Student: What is the starting design, and how does it sit on its target?

Tutor: It is an antibody Fv against an HTH cro/C1-type domain-containing protein from Bacillota. Nothing here has been made or assayed; structures and outcomes alike are computed.

Student: The target sequence is: MTKKVIVKIHELTKEKGISLRELSRLTDIRHAALSELANQKRQNINFKHIEKIAEAFNIEDIRDIIDFDKNNY

The starting design, numbered sequentially along each chain, is: VH: EVQLVESGGGLVQPGGSLRLSCAASGFDISTVAMHWVRQAPGKGLEWVASILLVLDKTYYADSVKGRFTISADTSKNTAYLQMNSLRAEDTAVYYCARTFDLSTDRLAMVYWGQGTLVTVSS VL: DIQMTQSPSSLSASVGDRVTITCRASQSIDNDLAWYQQKPGKAPKLLIYSATSLQSGVPSRFSGSRSGTDFTLTISSLQPEDFATYYCQQDYSVYATFGEGTKVEIK

Tutor: VH CDR-H3 hydrogen-bonds to the target loop at Gly17 and Ser19 and leans on Ile18, Arg21 and Glu22. CDR-H2 covers target Lys16, Leu26 and the stretch from Glu55 to Asn58. VL meets the helix bearing target Arg21, Arg25 and Leu26.

Student: What does VH p.Asp101Glu + VH p.Leu102Phe do?

Tutor: It is predicted to destabilize the complex greatly. VH Asp101 only grazes target Gly17, while VH Leu102 rests against target Ile18 and Glu22 and pairs backbones with Ser19. The variant has no reliable placement. Larger side chains may crowd this loop, but neither substitution is isolated.

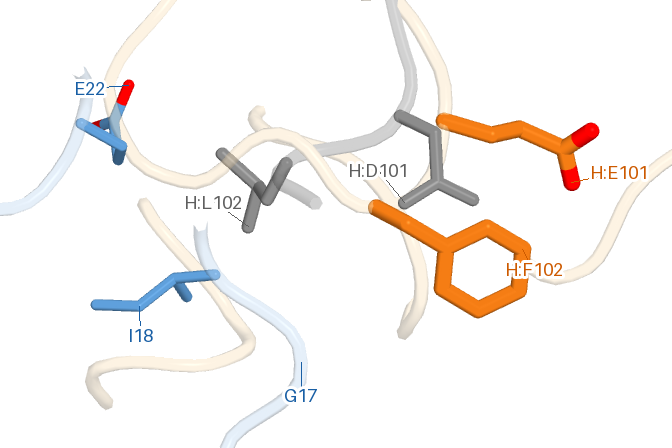
VH p.Leu102Phe + VH p.Asp101Glu laid onto the earlier pose near target Gly17, Ile18 and Glu22, with old side chains gray, new ones orange and target residues blue. Each close-up shows one of several predicted models, with close polar atoms joined by dashes; the text follows the consensus of the predictions, so the two can differ.

Student: And VH p.Leu52Arg?

Tutor: Predicted stability hardly moves, so the starting design remains the incumbent. The leucine touches target Leu26; the arginine instead forms a salt bridge with Glu22 but lies near the positive Arg25. Despite new contacts to Arg25 from VH Leu107 and VL Asp91, the gains and costs seem to cancel.

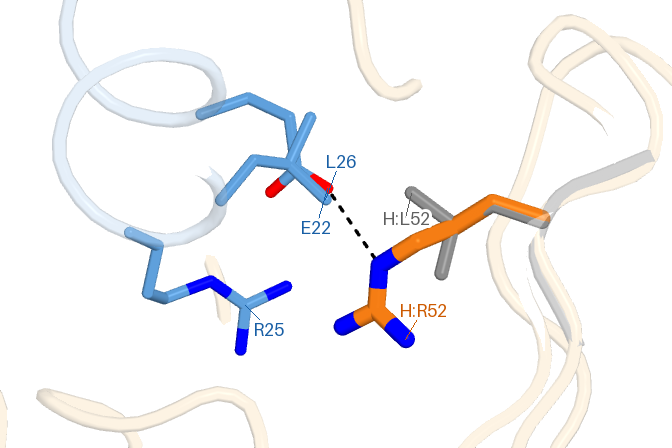
VH p.Leu52Arg with target Glu22, Arg25 and Leu26.

Student: What about VH p.Thr31Arg?

Tutor: This is predicted to stabilize the complex and becomes the incumbent. The threonine, in CDR-H1, has no lasting contact. The arginine lies against target Gly17 and hydrogen-bonds to the backbone of Lys16 and Gly17. Its long reach and hydrogen-bond donors probably suit the carbonyls exposed where that helix ends.

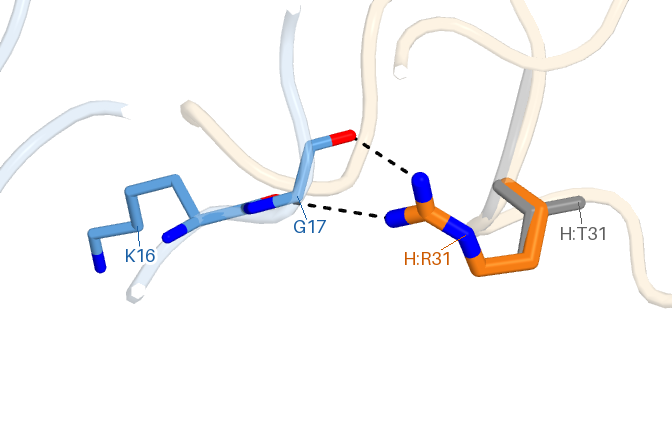
VH p.Thr31Arg with target Lys16 and Gly17.

Student: How does VH p.Val54Ile + VH p.Thr104Ile fare?

Tutor: A large destabilization is predicted, and the incumbent stays. VH Val54 sits against target Lys16, and VH Thr104 hydrogen-bonds through its backbone to Ser19. Isoleucine adds bulk at both sites and removes the threonine hydroxyl, but without a trustworthy model of the variant, the cause is unclear.

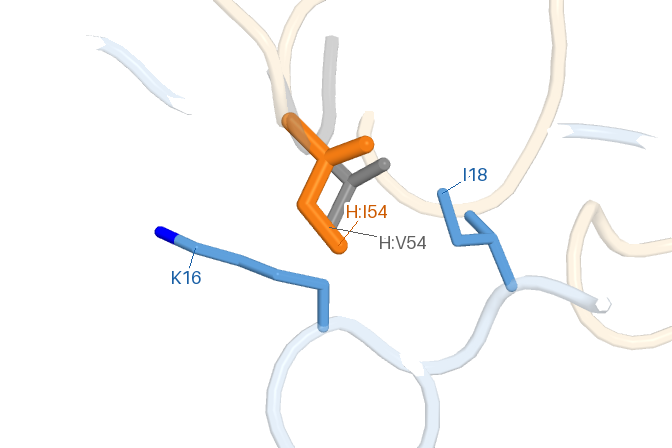
VH p.Val54Ile with target Lys16 and Ile18.

Student: What happens with VH p.Thr104Tyr + VL p.Asp91Tyr?

Tutor: The pair is predicted to destabilize the complex severely and is dropped. VH Thr104 has its bond to target Ser19, and VL Asp91 just brushes Arg25; with the tyrosines, no convincing arrangement emerges. Both designs replacing Thr104 hint that larger residues fit poorly there, though each carries another substitution.

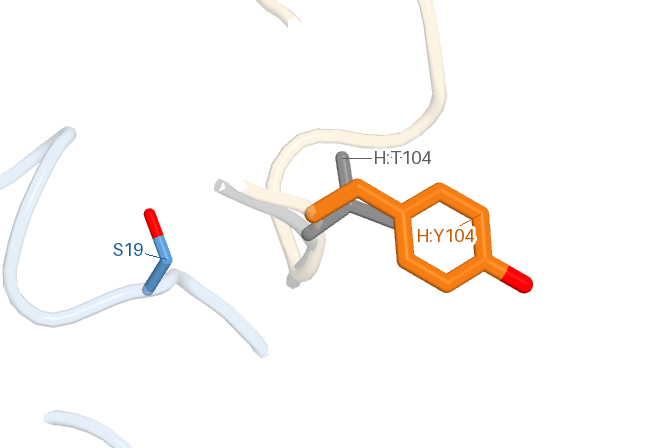
VH p.Thr104Tyr with target Ser19.

Student: And VH p.Leu102Thr + VL p.Val94Ile?

Tutor: These are predicted to destabilize the complex, so neither is kept. VH Thr102 retains target Ile18 and Ser19 and adds a hydrogen bond to the Gly17 backbone, but gives up Glu22. VL Ile94 touches target Arg25 and Leu26 as the valine does. Elsewhere, VH Leu52 gains Glu22 and VH Leu107 bonds to Arg25, while VH Arg31 stops resting on Gly17. Added hydrogen bonds may not repay the lost packing.

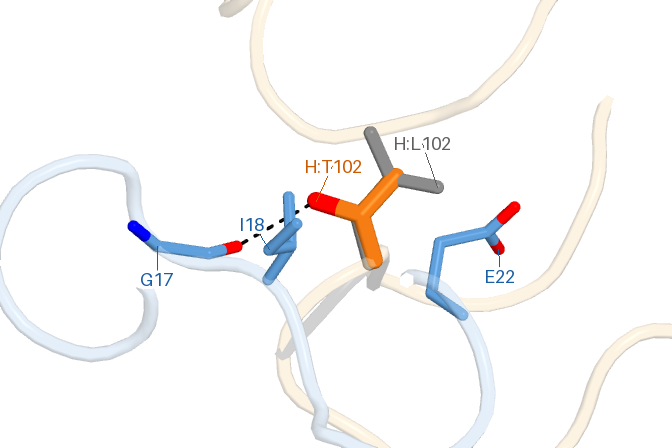
VH p.Leu102Thr with target Gly17, Ile18 and Glu22.

Student: What of VH p.Arg31Leu + VL p.Asp32Ser?

Tutor: The prediction is a sharp destabilization, with no dependable docking, and the incumbent stands. Leucine's side chain cannot replace the hydrogen bonds from VH Arg31 to the target backbone, and serine lacks the charge for VL Asp32's salt bridge to target Arg21. Either loss could contribute.

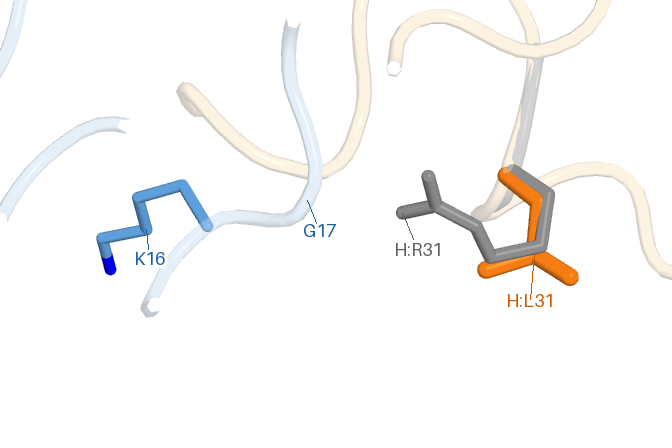
VH p.Arg31Leu laid onto the earlier pose, with target Lys16 and Gly17.

Student: How about VH p.Leu52Ser + VH p.Leu107Val?

Tutor: Together they are predicted to destabilize the complex strongly and are discarded. VH Ser52 loses target Leu26, while VH Val107 keeps Arg21 and trades Glu22 for Arg25. Some new contacts appear, including VH Leu55 against Leu26, but VH Leu55 and Lys57 lose their hydrogen bonds to target Asn58, and VL Asp30 loses a salt bridge to Arg21. Shrinking both leucines may shift the whole fit.

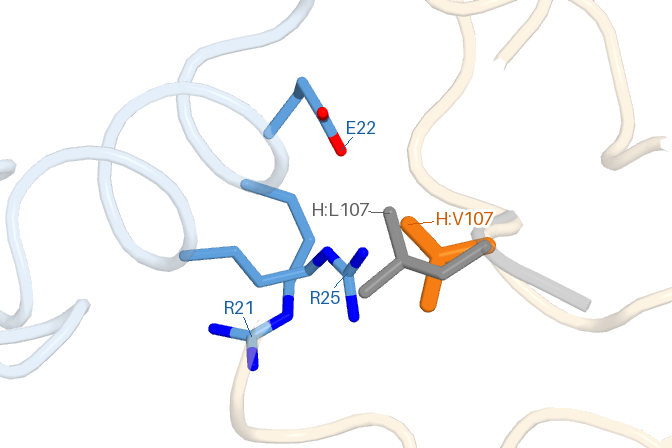
VH p.Leu107Val with target Arg21, Glu22 and Arg25.

Student: What does VH p.Ala33Ser do?

Tutor: It is predicted to destabilize the complex greatly, leaving the incumbent in place. The alanine has no consistent contact with the target, yet the serine variant cannot be placed with confidence. The contacts do not explain this.

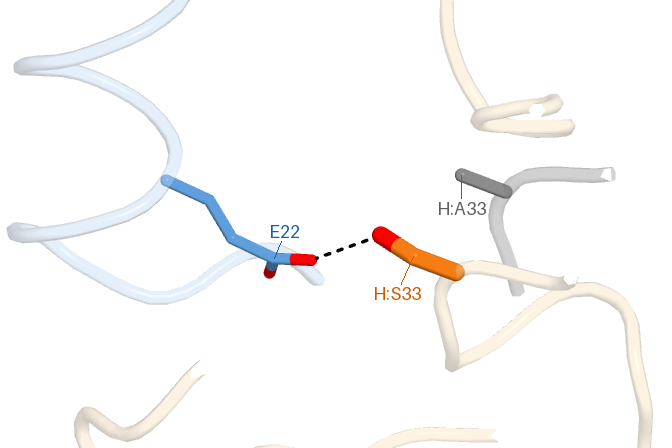
VH p.Ala33Ser with target Glu22.

Student: And VH p.Val110Ala + VL p.Asp91Gln?

Tutor: Stabilization is predicted, and both pass into the new incumbent. Neither residue at VH 110 engages the target. VL Gln91 hydrogen-bonds through its backbone to target Arg25, which the aspartate only skims. That bond also appears in designs that do not improve, so a change in loop positioning, from either substitution, may matter more.

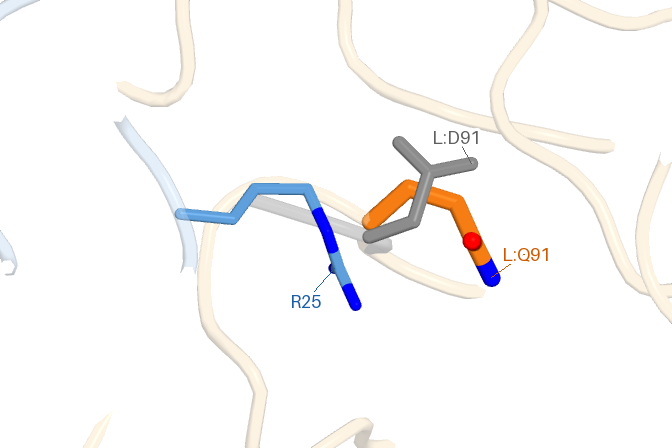
VL p.Asp91Gln with target Arg25.

Student: What about VH p.Ala33Ser + VL p.Ala96Pro?

Tutor: This pair is predicted to stabilize the complex and takes over as incumbent. Neither position holds a target contact before or after, and the links from VH Tyr59 to target Leu26 and VL Gln91 to Arg25 disappear, so contacts offer no explanation. Proline might stiffen CDR-L3. Since Ser33 alone does so poorly on the previous incumbent, its effect may depend on the other substitutions present.

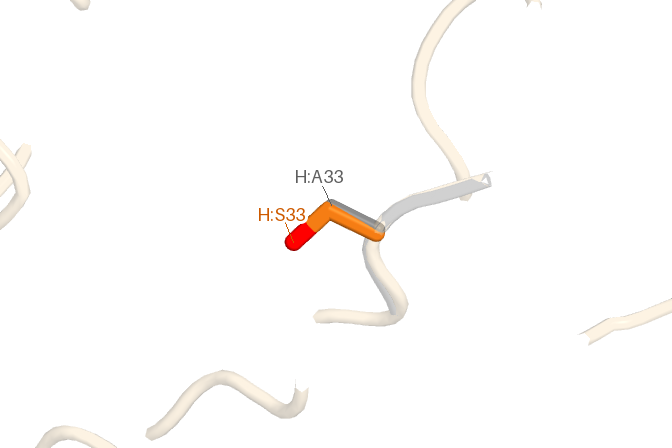
VH p.Ala33Ser, with no target residue close enough to be drawn.

Student: How does VL p.Ser93Glu fare?

Tutor: It is predicted to destabilize the complex and is not kept. The serine's backbone hydrogen-bonds to target Arg25, whereas the glutamate scarcely meets that residue. An opposite charge nearby does not guarantee a salt bridge, and the lost bond may be part of the cost.

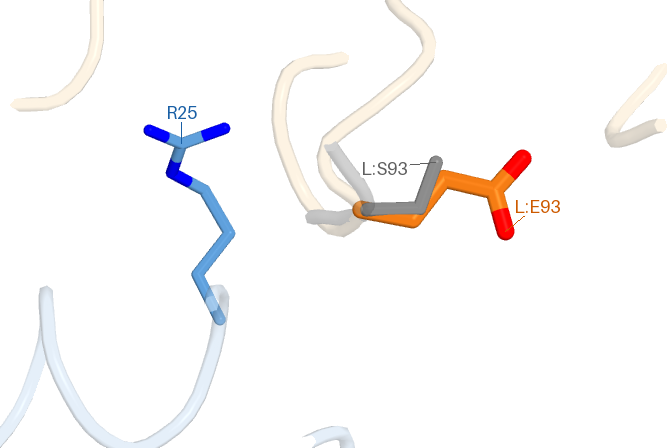
VL p.Ser93Glu with target Arg25.

Student: And VH p.Val54Asp + VL p.Gln91Phe?

Tutor: Marked destabilization is predicted, so the incumbent holds. VL Phe91 gains packing and a backbone hydrogen bond with target Arg25. However, VH Asp54 loses the valine's contact with target Lys16, and VH Arg31 loses its bond to that lysine's backbone. The site may prefer a nonpolar partner for the lysine's hydrocarbon stem, though the phenylalanine could share the blame.

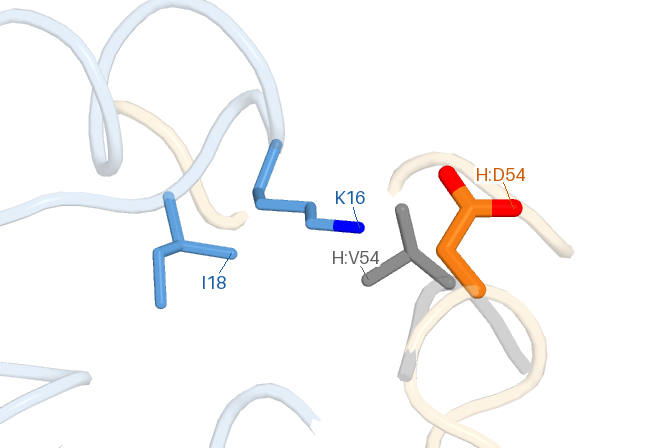
VH p.Val54Asp with target Lys16 and Ile18.

Student: What happens with VH p.Ser30Thr + VL p.Asp32Glu?

Tutor: The complex is predicted to be about as stable, and neither is adopted. VH position 30 stays clear of the target. VL Glu32 preserves the salt bridge to target Arg21 and also lies against it. VH Leu107 gains target Glu22, while VL Ser93 loses its bond to Arg25. Either acid seems to serve Arg21.

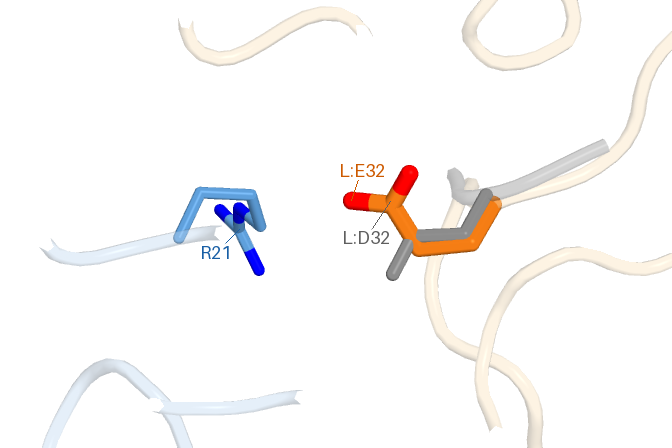
VL p.Asp32Glu with target Arg21.

Student: What about VL p.Tyr92Gln?

Tutor: Predicted stability is essentially unchanged, and the incumbent stays. Tyrosine and glutamine both only graze target Arg25, so the ring probably contributes little.

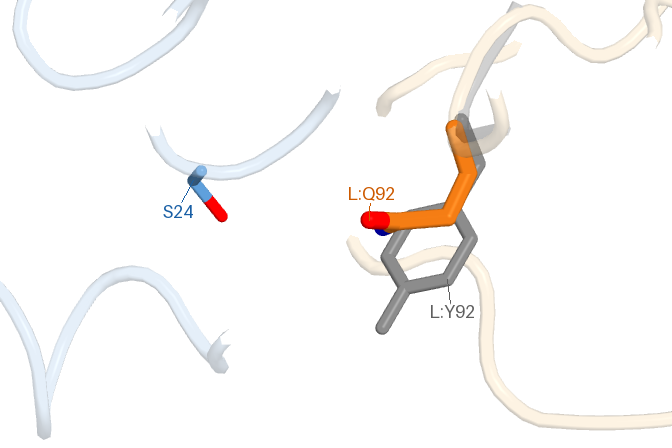
VL p.Tyr92Gln with target Ser24.

Student: Which design is best overall?

Tutor: The one carrying VH p.Thr31Arg + VH p.Ala33Ser + VH p.Val110Ala + VL p.Asp91Gln + VL p.Ala96Pro. It is predicted to stabilize the complex greatly relative to the start, with a confidently modelled interface.

Its sequence is: VH: EVQLVESGGGLVQPGGSLRLSCAASGFDISRVSMHWVRQAPGKGLEWVASILLVLDKTYYADSVKGRFTISADTSKNTAYLQMNSLRAEDTAVYYCARTFDLSTDRLAMAYWGQGTLVTVSS VL: DIQMTQSPSSLSASVGDRVTITCRASQSIDNDLAWYQQKPGKAPKLLIYSATSLQSGVPSRFSGSRSGTDFTLTISSLQPEDFATYYCQQQYSVYPTFGEGTKVEIK

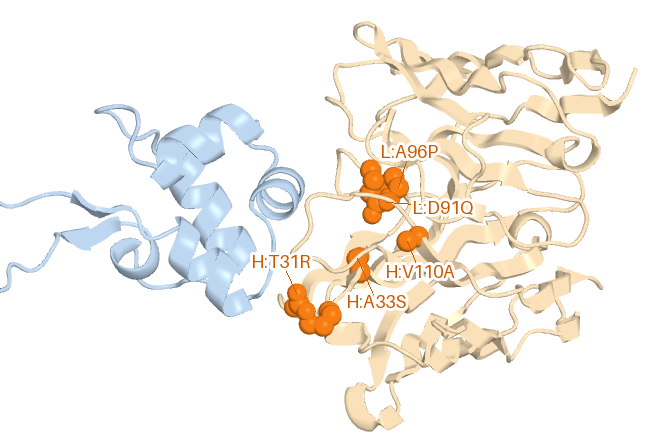
The whole final complex, with the target pale blue, the binder pale orange and side chains that differ from the start as orange spheres.

Student: So what does this target want from a binder?

Tutor: The predictions favor a long hydrogen-bond donor, arginine, at VH 31 for the backbone of target Lys16 and Gly17, with VH 102 to 104 bonding through their backbone to Gly17 and Ser19. They favor medium-sized nonpolar side chains at VH 54, 55, 102 and 107 and VL 94, covering target Lys16, Ile18, Phe57 and the helix from Arg21 to Leu26. Leucine or arginine serves at VH 52. VH Lys57 supplies hydrogen bonds to target Glu55 and Asn58, acids at VL 30 and 32 pair with Arg21, and VL Ser93 holds Arg25.

They disfavor glutamate at VL 93. Less certainly, because these substitutions come in pairs, they disfavor extra bulk at VH 102 and 104, smaller residues at VH 52, 102 and 107, an acid at VH 54, and losing the charge at VH 31 or VL 32. Positions off the interface, such as VH 33, also matter and are best judged in combination.